The target was a pyridoxamine 5'-phosphate oxidase family protein from Acidimicrobiia.

Target sequence: MGTVAGDTVPWADFEHADPTLARLVQERLESHRHAVLATLRTDGSPRLSGMEAPIRSGQLWLAMTPGSLKAEDLGRDPRYSLHSAPDSEDLSEGDARIDGVVLAADPGQQAEFVAGHRYHVEDPSIMELYLALIKGVVLVRVLEDSLLIESWTPSRGRSTQRRQ

Starting nanobody binder, numbered sequentially along the chain: QVQLQESGGGLVQAGGSLRLSCAKSGRDDDIFVMGWFRQAPGKEREFVAAINLFLPATNYADSVKGRFTILRDKGMNTAYLQMNSLEPEDTAVYYCAAVNSFFPKEGEYDFWGQGTQVTVSS

Predicted structure:
Amino acid sequence: MGTVAGDTVPWADFEHADPTLARLVQERLESHRHAVLATLRTDGSPRLSGMEAPIRSGQLWLAMTPGSLKAEDLGRDPRYSLHSAPDSEDLSEGDARIDGVVLAADPGQQAEFVAGHRYHVEDPSIMELYLALIKGVVLVRVLEDSLLIESWTPSRGRSTQRRQ
Amino acid sequence: QVQLQESGGGLVQAGGSLRLSCAKSGRDDDIFVMGWFRQAPGKEREFVAAINLFLPATNYADSVKGRFTILRDKGMNTAYLQMNSLEPEDTAVYYCAAVNSFFPKEGEYDFWGQGTQVTVSS
């Protein structure tokens, strides 16, 4: 089970360690307005939901409707997986996945998130806003007729696997 | 599949008030934000105001702050634009817009109504 105290880092640390992979992963996450988030129900079964996952100010943010079921899941068990919108059948641009744990945003982080959007939020403390810390990253795509699987963790860095 | 219908436009004297309504219908429970844009003759369409349907969060163009108020109903199907202290430069066709983004930028709206005319006479 992943924890906040495990080998997890904010987006900025991933980006500094491997800026090329971070750019490709960000392009996949931003290719559609919504990515797919996985959280854990009380009984441990998966929940999937669409959501925006903006990358800004060195953070990967997850903002949710107040009181939503996915926010309740994360309050109970902070583990998440985030997948880009599925690419085309040929995987020429690829699929990205990020796994990790969330931290609830504090009031200063809530204010920082809101400041980027020109919205007046009367009570930012009611936002279900999380910082997504990164345990691992995977990018899968087809290059030169091979399946290229690139993974990254804070301790190992990038690893590349090809499959014919 | 989302359909938007504006109402409440008309002719009003400068300094007066109007309230526009936009009813959202169709099967789409992914809409997070409704907003208002306007277009005066010969000008580009410009942002007026937006409201998040799930948070008490609003955004106003600088030109209308303090005069216009955007509101929503509890059913999350209707947005209102209360326009006070109207000026001749507020004359425009007002369009309701909607989008499945939590804090959309002004260019991110996907669904649009047909528009309602507001004319402010001096």
């Amino acid at each position: 089970m992943g924890t906040v105290a495990g080998d997890t880092v904010p987006w900025a640390d991933f980006e500094h360690a491997d800026p090329t992979l971070a750019r490709l992963v960000q392009e996949r996450l931003e290719s559609h307005r919504h990515a797919v988030l996985a959280t854990l129900r009380t009984d441990g079964s998966p929940r999937l939901s669409g959501m925006e996952a903006p990358i800004r100010s060195g953070q990967l943010w997850l903002a949710m409707t107040p009181g939503s079921l996915k926010a309740e899941d994360l309050g109970r068990d902070p583990r998440y997986s985030l997948h880009s919108a599925p690419d085309s059948e040929d995987l020429s641009e690829g699929d990205a996945r990020i796994d990790g744990v969330v931290l609830a945003a504090d009031p200063g982080q809530q204010a920082e998130f809101v400041a980027g959007h020109r919205y007046h939020v009367e009570d930012p403390s009611i936002m279900e806003l999380y910082l997504a810390l990164i345990k691992g990253v995977v990018l899968v795509r087809v290059l030169e007729d091979s399946l290229l699987i690139e993974s990254w963790t804070p301790s190992r860095g990038r690893s590349t696997q090809r499959r014919q | 599949q989302v359909q938007l219908q504006e109402s409440g436009g008309g002719l009003v004297q400068a300094g007066g008030s109007l309230r526009l309504s936009c009813a959202k219908s169709g099967r789409d429970d992914d809409i997070f934000v409704m907003g208002w844009f306007r277009q005066a003759p010969g000008k580009e369409r410009e942002f007026v105001a937006a409201i998040n349907l799930f948070l008490p969060a609003t955004n106003y163009a600088d030109s209308v702050k303090g005069r216009f108020t955007i509101l929503r109903d509890k059913g999350m199907n209707t947005a209102y634009l209360q326009m006070n202290s109207l000026e001749p430069e507020d004359t425009a066709v007002y369009y309701c817009a909607a989008v499945n983004s939590f804090f959309p930028k002004e260019g991110e709206y996907d669904f649009w109504g047909q528009g309602t005319q507001v004319t402010v006479s001096s």

All structures and binding effects described here, however plausible, were computed and not measured.

The first mutant was F102T+F103N, in CDR3. Binder F102 lay against target A63 and M64, with its backbone hydrogen-bonded to target E52, while F103 nestled among target F113, H117, Y119 and V121. Predicted binding moved sharply downward. No reliable complex emerged, probably because small polar side chains could not fill the space of two aromatic rings on this largely nonpolar surface. The starting design remained the template.

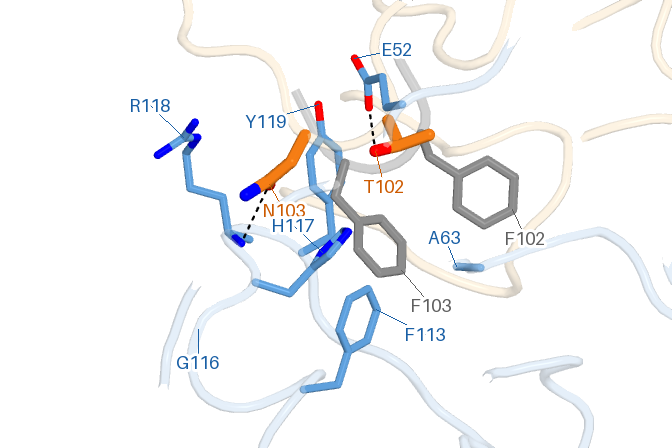
F102T+F103N near target E52, A63, F113, H117 and Y119, with old side chains gray, new ones orange and target residues blue. Each close-up shows one of several predicted models, with close polar atoms joined by dashes; some don't hold up in repeat predictions, and the text doesn't count them.

N100L+Y109L changed binder N100, which hydrogen-bonded to target R33 and H34, and Y109, which grazed target Y119. The pair was expected to lower affinity greatly. The mutant could not be placed with confidence. Leucine has no hydrogen-bonding side chain to offer R33, though the lost ring at 109 may also have mattered.

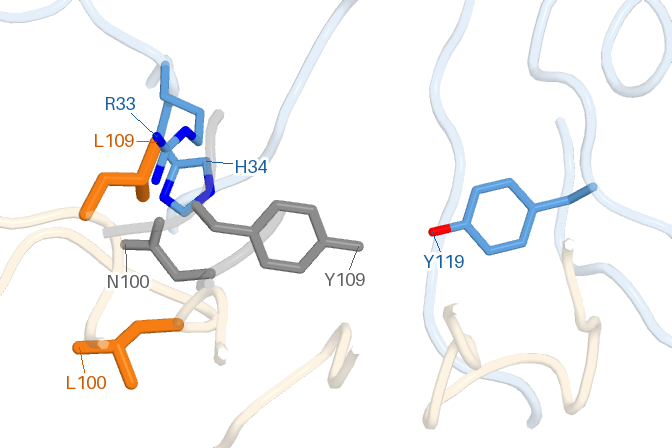
N100L+Y109L laid onto the template's pose, beside target R33, H34 and Y119.

T58V+D110R replaced binder T58, whose backbone paired with that of target H120, and D110, which formed a salt bridge with target R33. With these mutations, the binder was expected to bind far less tightly. Its position was uncertain. Valine can still make backbone hydrogen bonds, so the likelier cause was a positive charge set opposite R33.

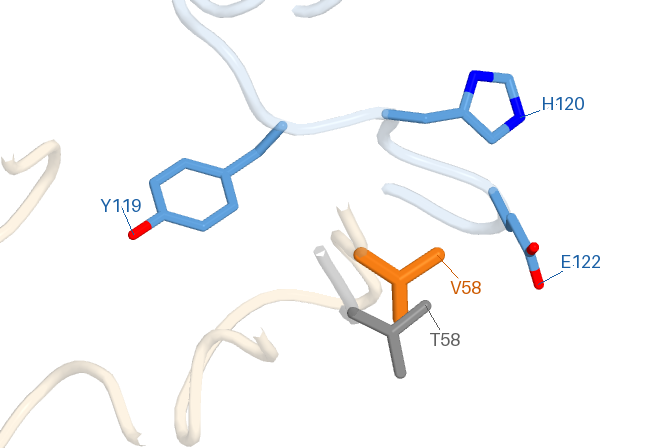
T58V beside target Y119, H120 and E122.

V33Y enlarged a binder CDR1 residue that only brushed target Y119. When it was introduced into the template, predicted binding declined steeply, and no dependable pose was found. This single mutation suggested that a lightly touching residue need not have room for a large ring.

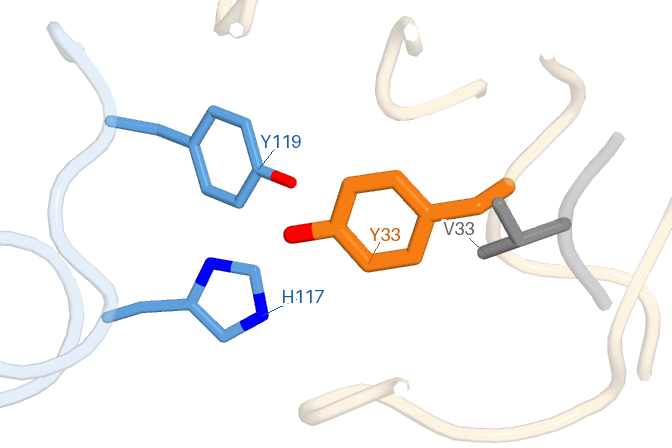
V33Y near target H117 and Y119.

N59G+F103Y altered binder N59, which rested on target R118 and Y119, and F103, in its pocket beside target F113 and V121. For predicted binding, the pair was very harmful. The complex was not reliably modelled. Glycine removed a packing side chain and tyrosine may have buried an unpartnered hydroxyl, and either could have been responsible.

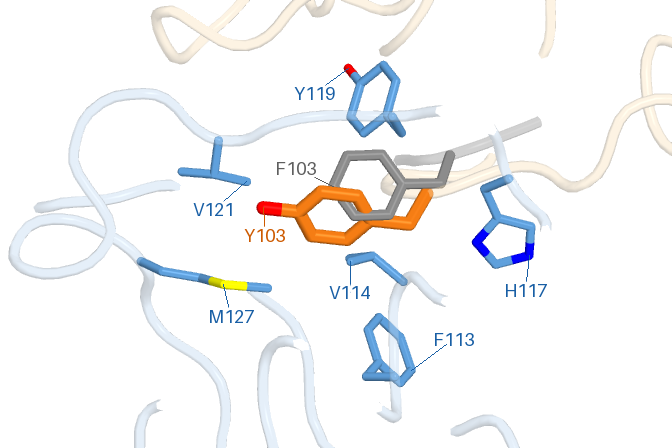
F103Y among target F113, V114, H117, Y119, V121 and M127.

S101E+F103V changed that same binder phenylalanine along with S101, which hydrogen-bonded to target E52. When they were introduced, the modelled complex was much weaker, with no settled arrangement. Glutamate would probably repel target E52, and valine would leave much of the pocket empty.

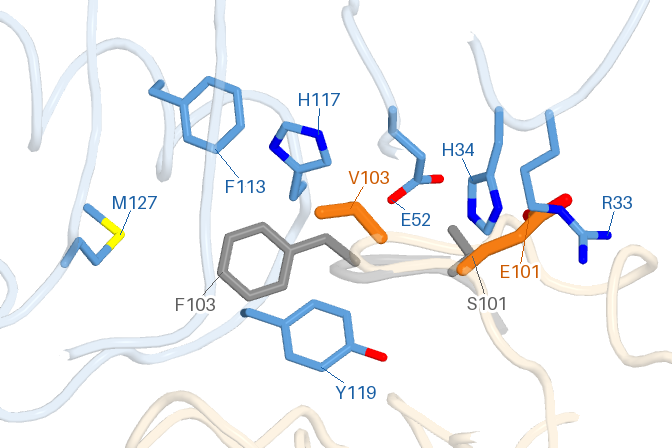
S101E+F103V laid onto the template's pose, near target R33, H34, E52, F113 and Y119.

P56G replaced a binder CDR2 proline that leaned on target I126 and shared a backbone hydrogen bond with target E122. The direction of predicted binding was upward, and this mutant became the template. G56 kept no lasting contact with the target, so the contacts did not explain the gain. Glycine may have let the loop adopt a less strained shape.

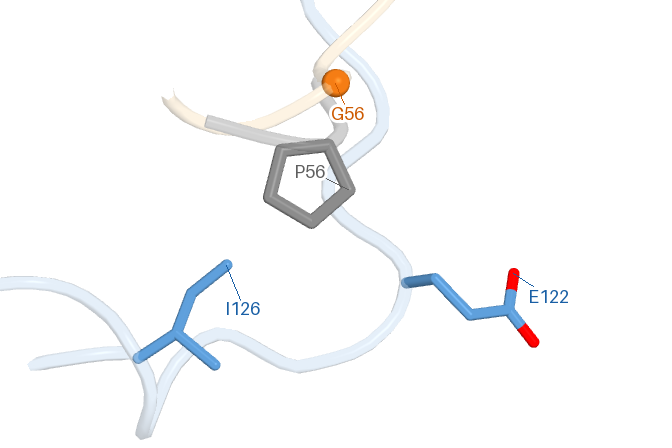
P56G beside target E122 and I126.

S101G+P104V removed the binder hydroxyl that bonded to target E52 and the proline that lay on target Y119. The pair was expected to lower affinity greatly, and the template was retained. No trustworthy pose remained. Besides losing a hydrogen bond, both mutations could have loosened the loop carrying binder F102 and F103.

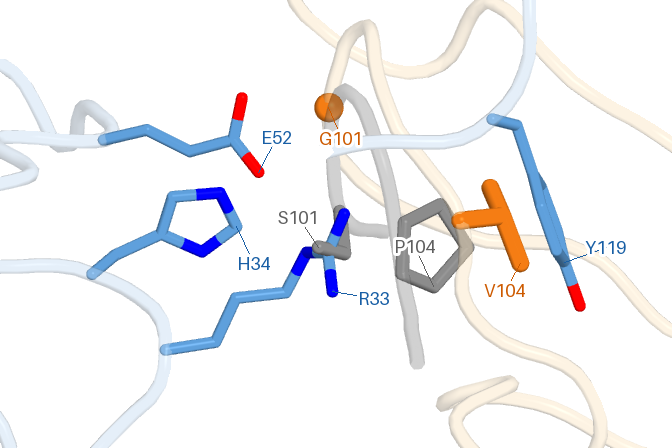
S101G+P104V near target R33, H34, E52 and Y119.

F32Q+N52Q changed two peripheral binder residues: F32 skimmed target T65, and N52 had no persistent contact. With both, the binder was expected to bind much more tightly, and the mutant became the template. Binder Q32 lightly touched target E52 and T65, and binder Q52 did the same with target T65 and Y119. Elsewhere, binder F102 gained packing against target F113 and M127, while binder E106 lost a salt bridge to target R118. The benefit may have been indirect, through better seating of F102, and could not be assigned to either glutamine alone.

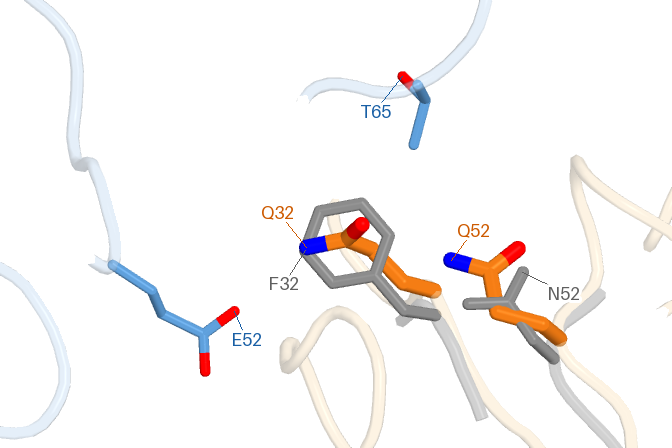
F32Q+N52Q near target E52 and T65.

T58Y+Y109F changed binder T58, the backbone partner of target H120, and Y109, which in this template hydrogen-bonded to target Y119. When they were introduced, predicted binding improved, and both were carried forward. Y58 kept the backbone bond and added packing against H120, whereas F109 only grazed Y119. Binder Q32 settled against target T65, the backbone of binder P104 bonded to target Y119, and the salt bridge from binder E106 to target R118 returned. The new ring plausibly helped, but so might the change in Y119's hydrogen-bond partner.

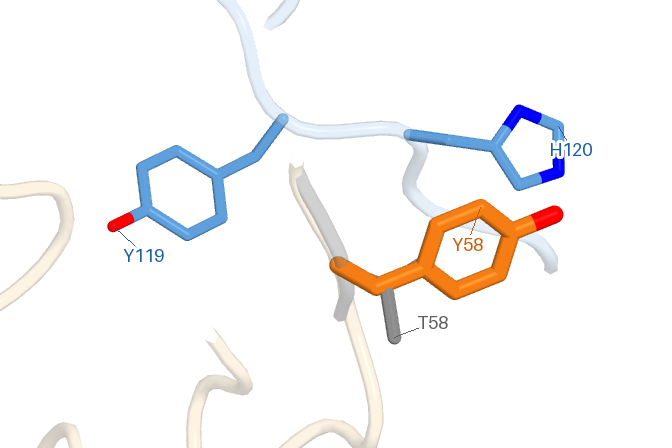
T58Y beside target Y119 and H120.

N100D+F102M replaced binder N100, now resting on target H34 with a backbone hydrogen bond, and F102, which touched target A63, M64, F113 and M127. For predicted binding, the pair was harmful, and it was not kept. D100 preserved the H34 contacts. M102 retained A63, M64 and the backbone bond to target E52 and reached target T65, but lost F113 and M127. A flexible chain probably covered this patch less well than a ring, although the new charge at 100 may have contributed.

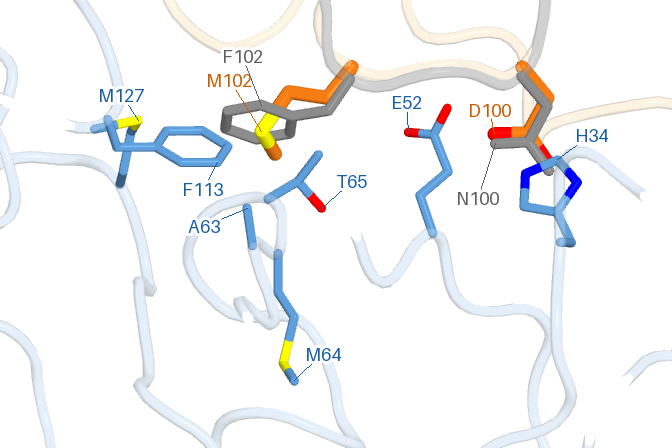
N100D+F102M among target H34, E52, A63, M64, T65, F113 and M127.

A57G+D110P removed the binder methyl group lying against target Y119 and V121 and the carboxylate paired with target R33. When they were introduced, the modelled complex was much weaker. G57 made only glancing contacts, and P110 had none that lasted. Binder Q52 gained packing on target Y119, but binder Q32, L55 and F102 lost theirs on target T65, P66 and F113, respectively. Losing support at two separate sites seemed to have loosened the wider interface.

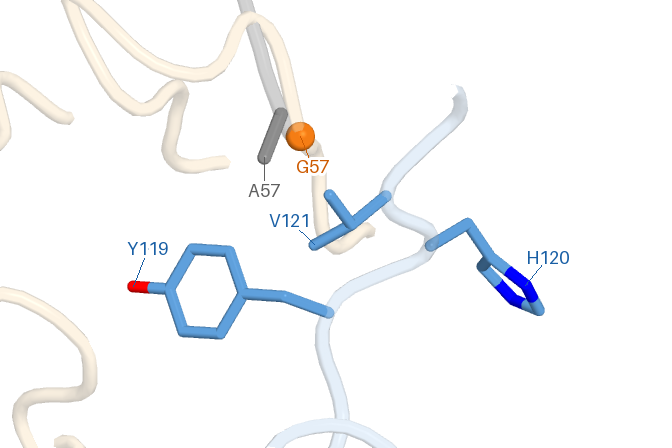
A57G beside target Y119, H120 and V121.

Y58I+V99W changed binder Y58, which lay against and bonded to target H120, and V99, which scarcely reached target R33. Predicted binding went sharply downward, leaving no convincing pose. Isoleucine gave up the ring beside H120, and tryptophan may have been too bulky for the base of CDR3.

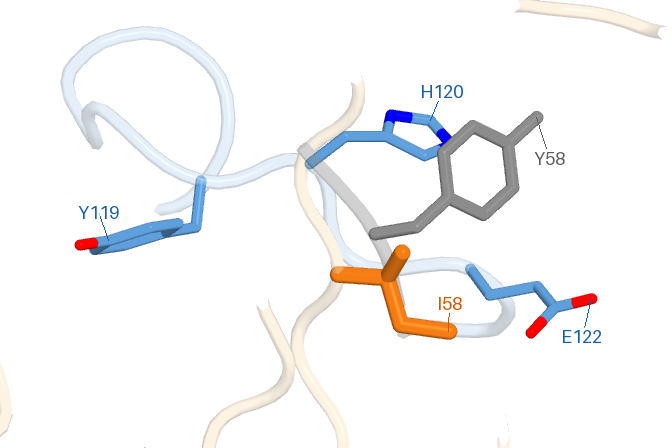
Y58I near target Y119, H120 and E122.

A57P+S101V replaced binder A57, against target Y119 and V121, and S101, the hydrogen-bond partner of target E52. The pair was expected to lower affinity greatly. The binder could not be docked reliably. Proline might have distorted the backbone that pairs with target H120, and valine, like glutamate and glycine before it, lacked the hydroxyl offered to E52.

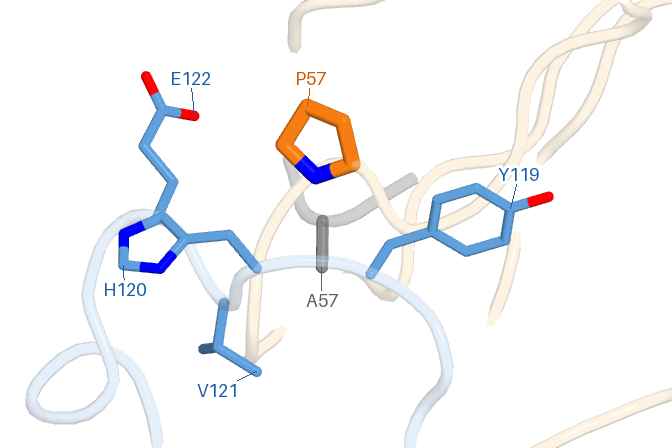
A57P beside target Y119, H120, V121 and E122.

A50I+L55M altered binder A50, which touched target Y119, and L55, which sat against target P66, I126 and M127. With these mutations, the binder was expected to bind far less tightly. I50 still met Y119, and M55 kept I126 and M127 but lost P66. Binder N59 gained a hydrogen bond to the backbone of target R118 but slipped off Y119, and binder Q32 and F102 lost their packing on target T65 and F113. Extra bulk beside Y119 may have displaced the binder, or methionine may have fitted less well than leucine.

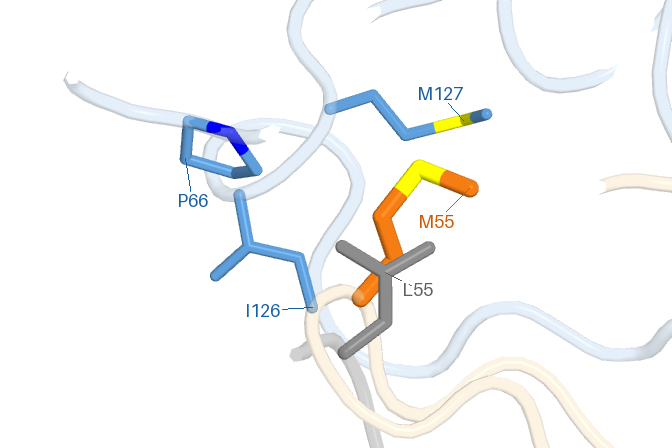
L55M among target P66, I126 and M127.

N59L+P104I changed binder N59, on target R118 and Y119, and P104, which lay on Y119 and bonded to it through the backbone. When they were introduced into the template, predicted binding declined steeply. Both new side chains kept their packing partners, but the backbone bond disappeared. Binder A50 and F103 lost Y119, and F102 lost target F113. Binder F103 picked up target E52 and P54, and binder E108 formed a salt bridge with target R33. These shifts suggested that CDR3 had moved out of its favored seat.

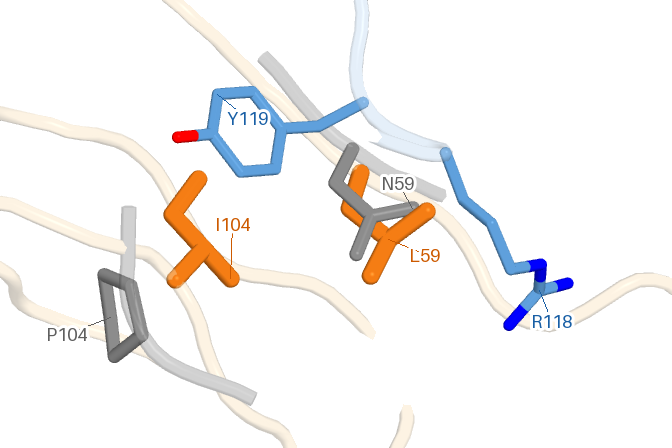
N59L+P104I beside target R118 and Y119.

The best design carried F32Q+N52Q+P56G+T58Y+Y109F. It had a confidently modelled interface and was predicted to bind much better than the starting nanobody.

Final sequence: QVQLQESGGGLVQAGGSLRLSCAKSGRDDDIQVMGWFRQAPGKEREFVAAIQLFLGAYNYADSVKGRFTILRDKGMNTAYLQMNSLEPEDTAVYYCAAVNSFFPKEGEFDFWGQGTQVTVSS

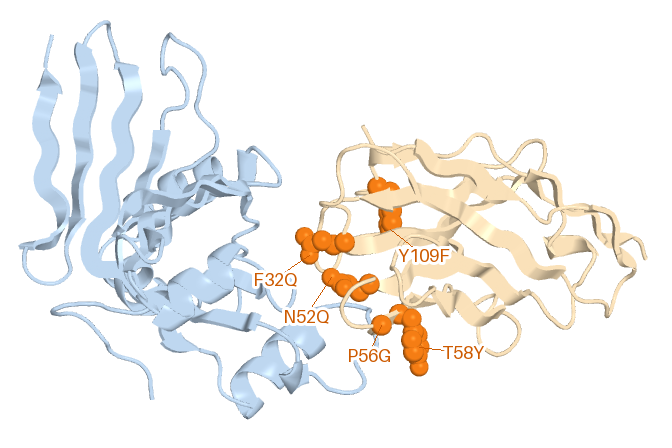
The whole final complex, with the target pale blue, the binder pale orange and side chains that differ from the start as orange spheres.

The predictions favored phenylalanines at binder 102 and 103, covering the target surface from A63 and M64 to F113, Y119, V121 and M127. Contact between binder F102 and target F113 appeared with the largest gain and vanished in each later mutant that was weaker yet still had a pose. Around target Y119, they favored small binder residues at 33, 50 and 57, asparagine at 59 and proline at 104. Binder L55 suited target P66, I126 and M127, and an aromatic residue at binder 58 suited target H120 while preserving the backbone pairing.

On the polar side, the predictions favored binder N100 against target H34, S101 bonded to target E52, and an acidic residue at 110 opposite target R33. The gains came from the margins, with glycine at binder 56, glutamines at 32 and 52, and Y58 together with F109. They disfavored crowding target Y119, replacing the central phenylalanines, and placing like charges opposite target R33 or E52. Because most mutations were paired, these preferences remain largely inferences, and only P56G and V33Y were tested alone.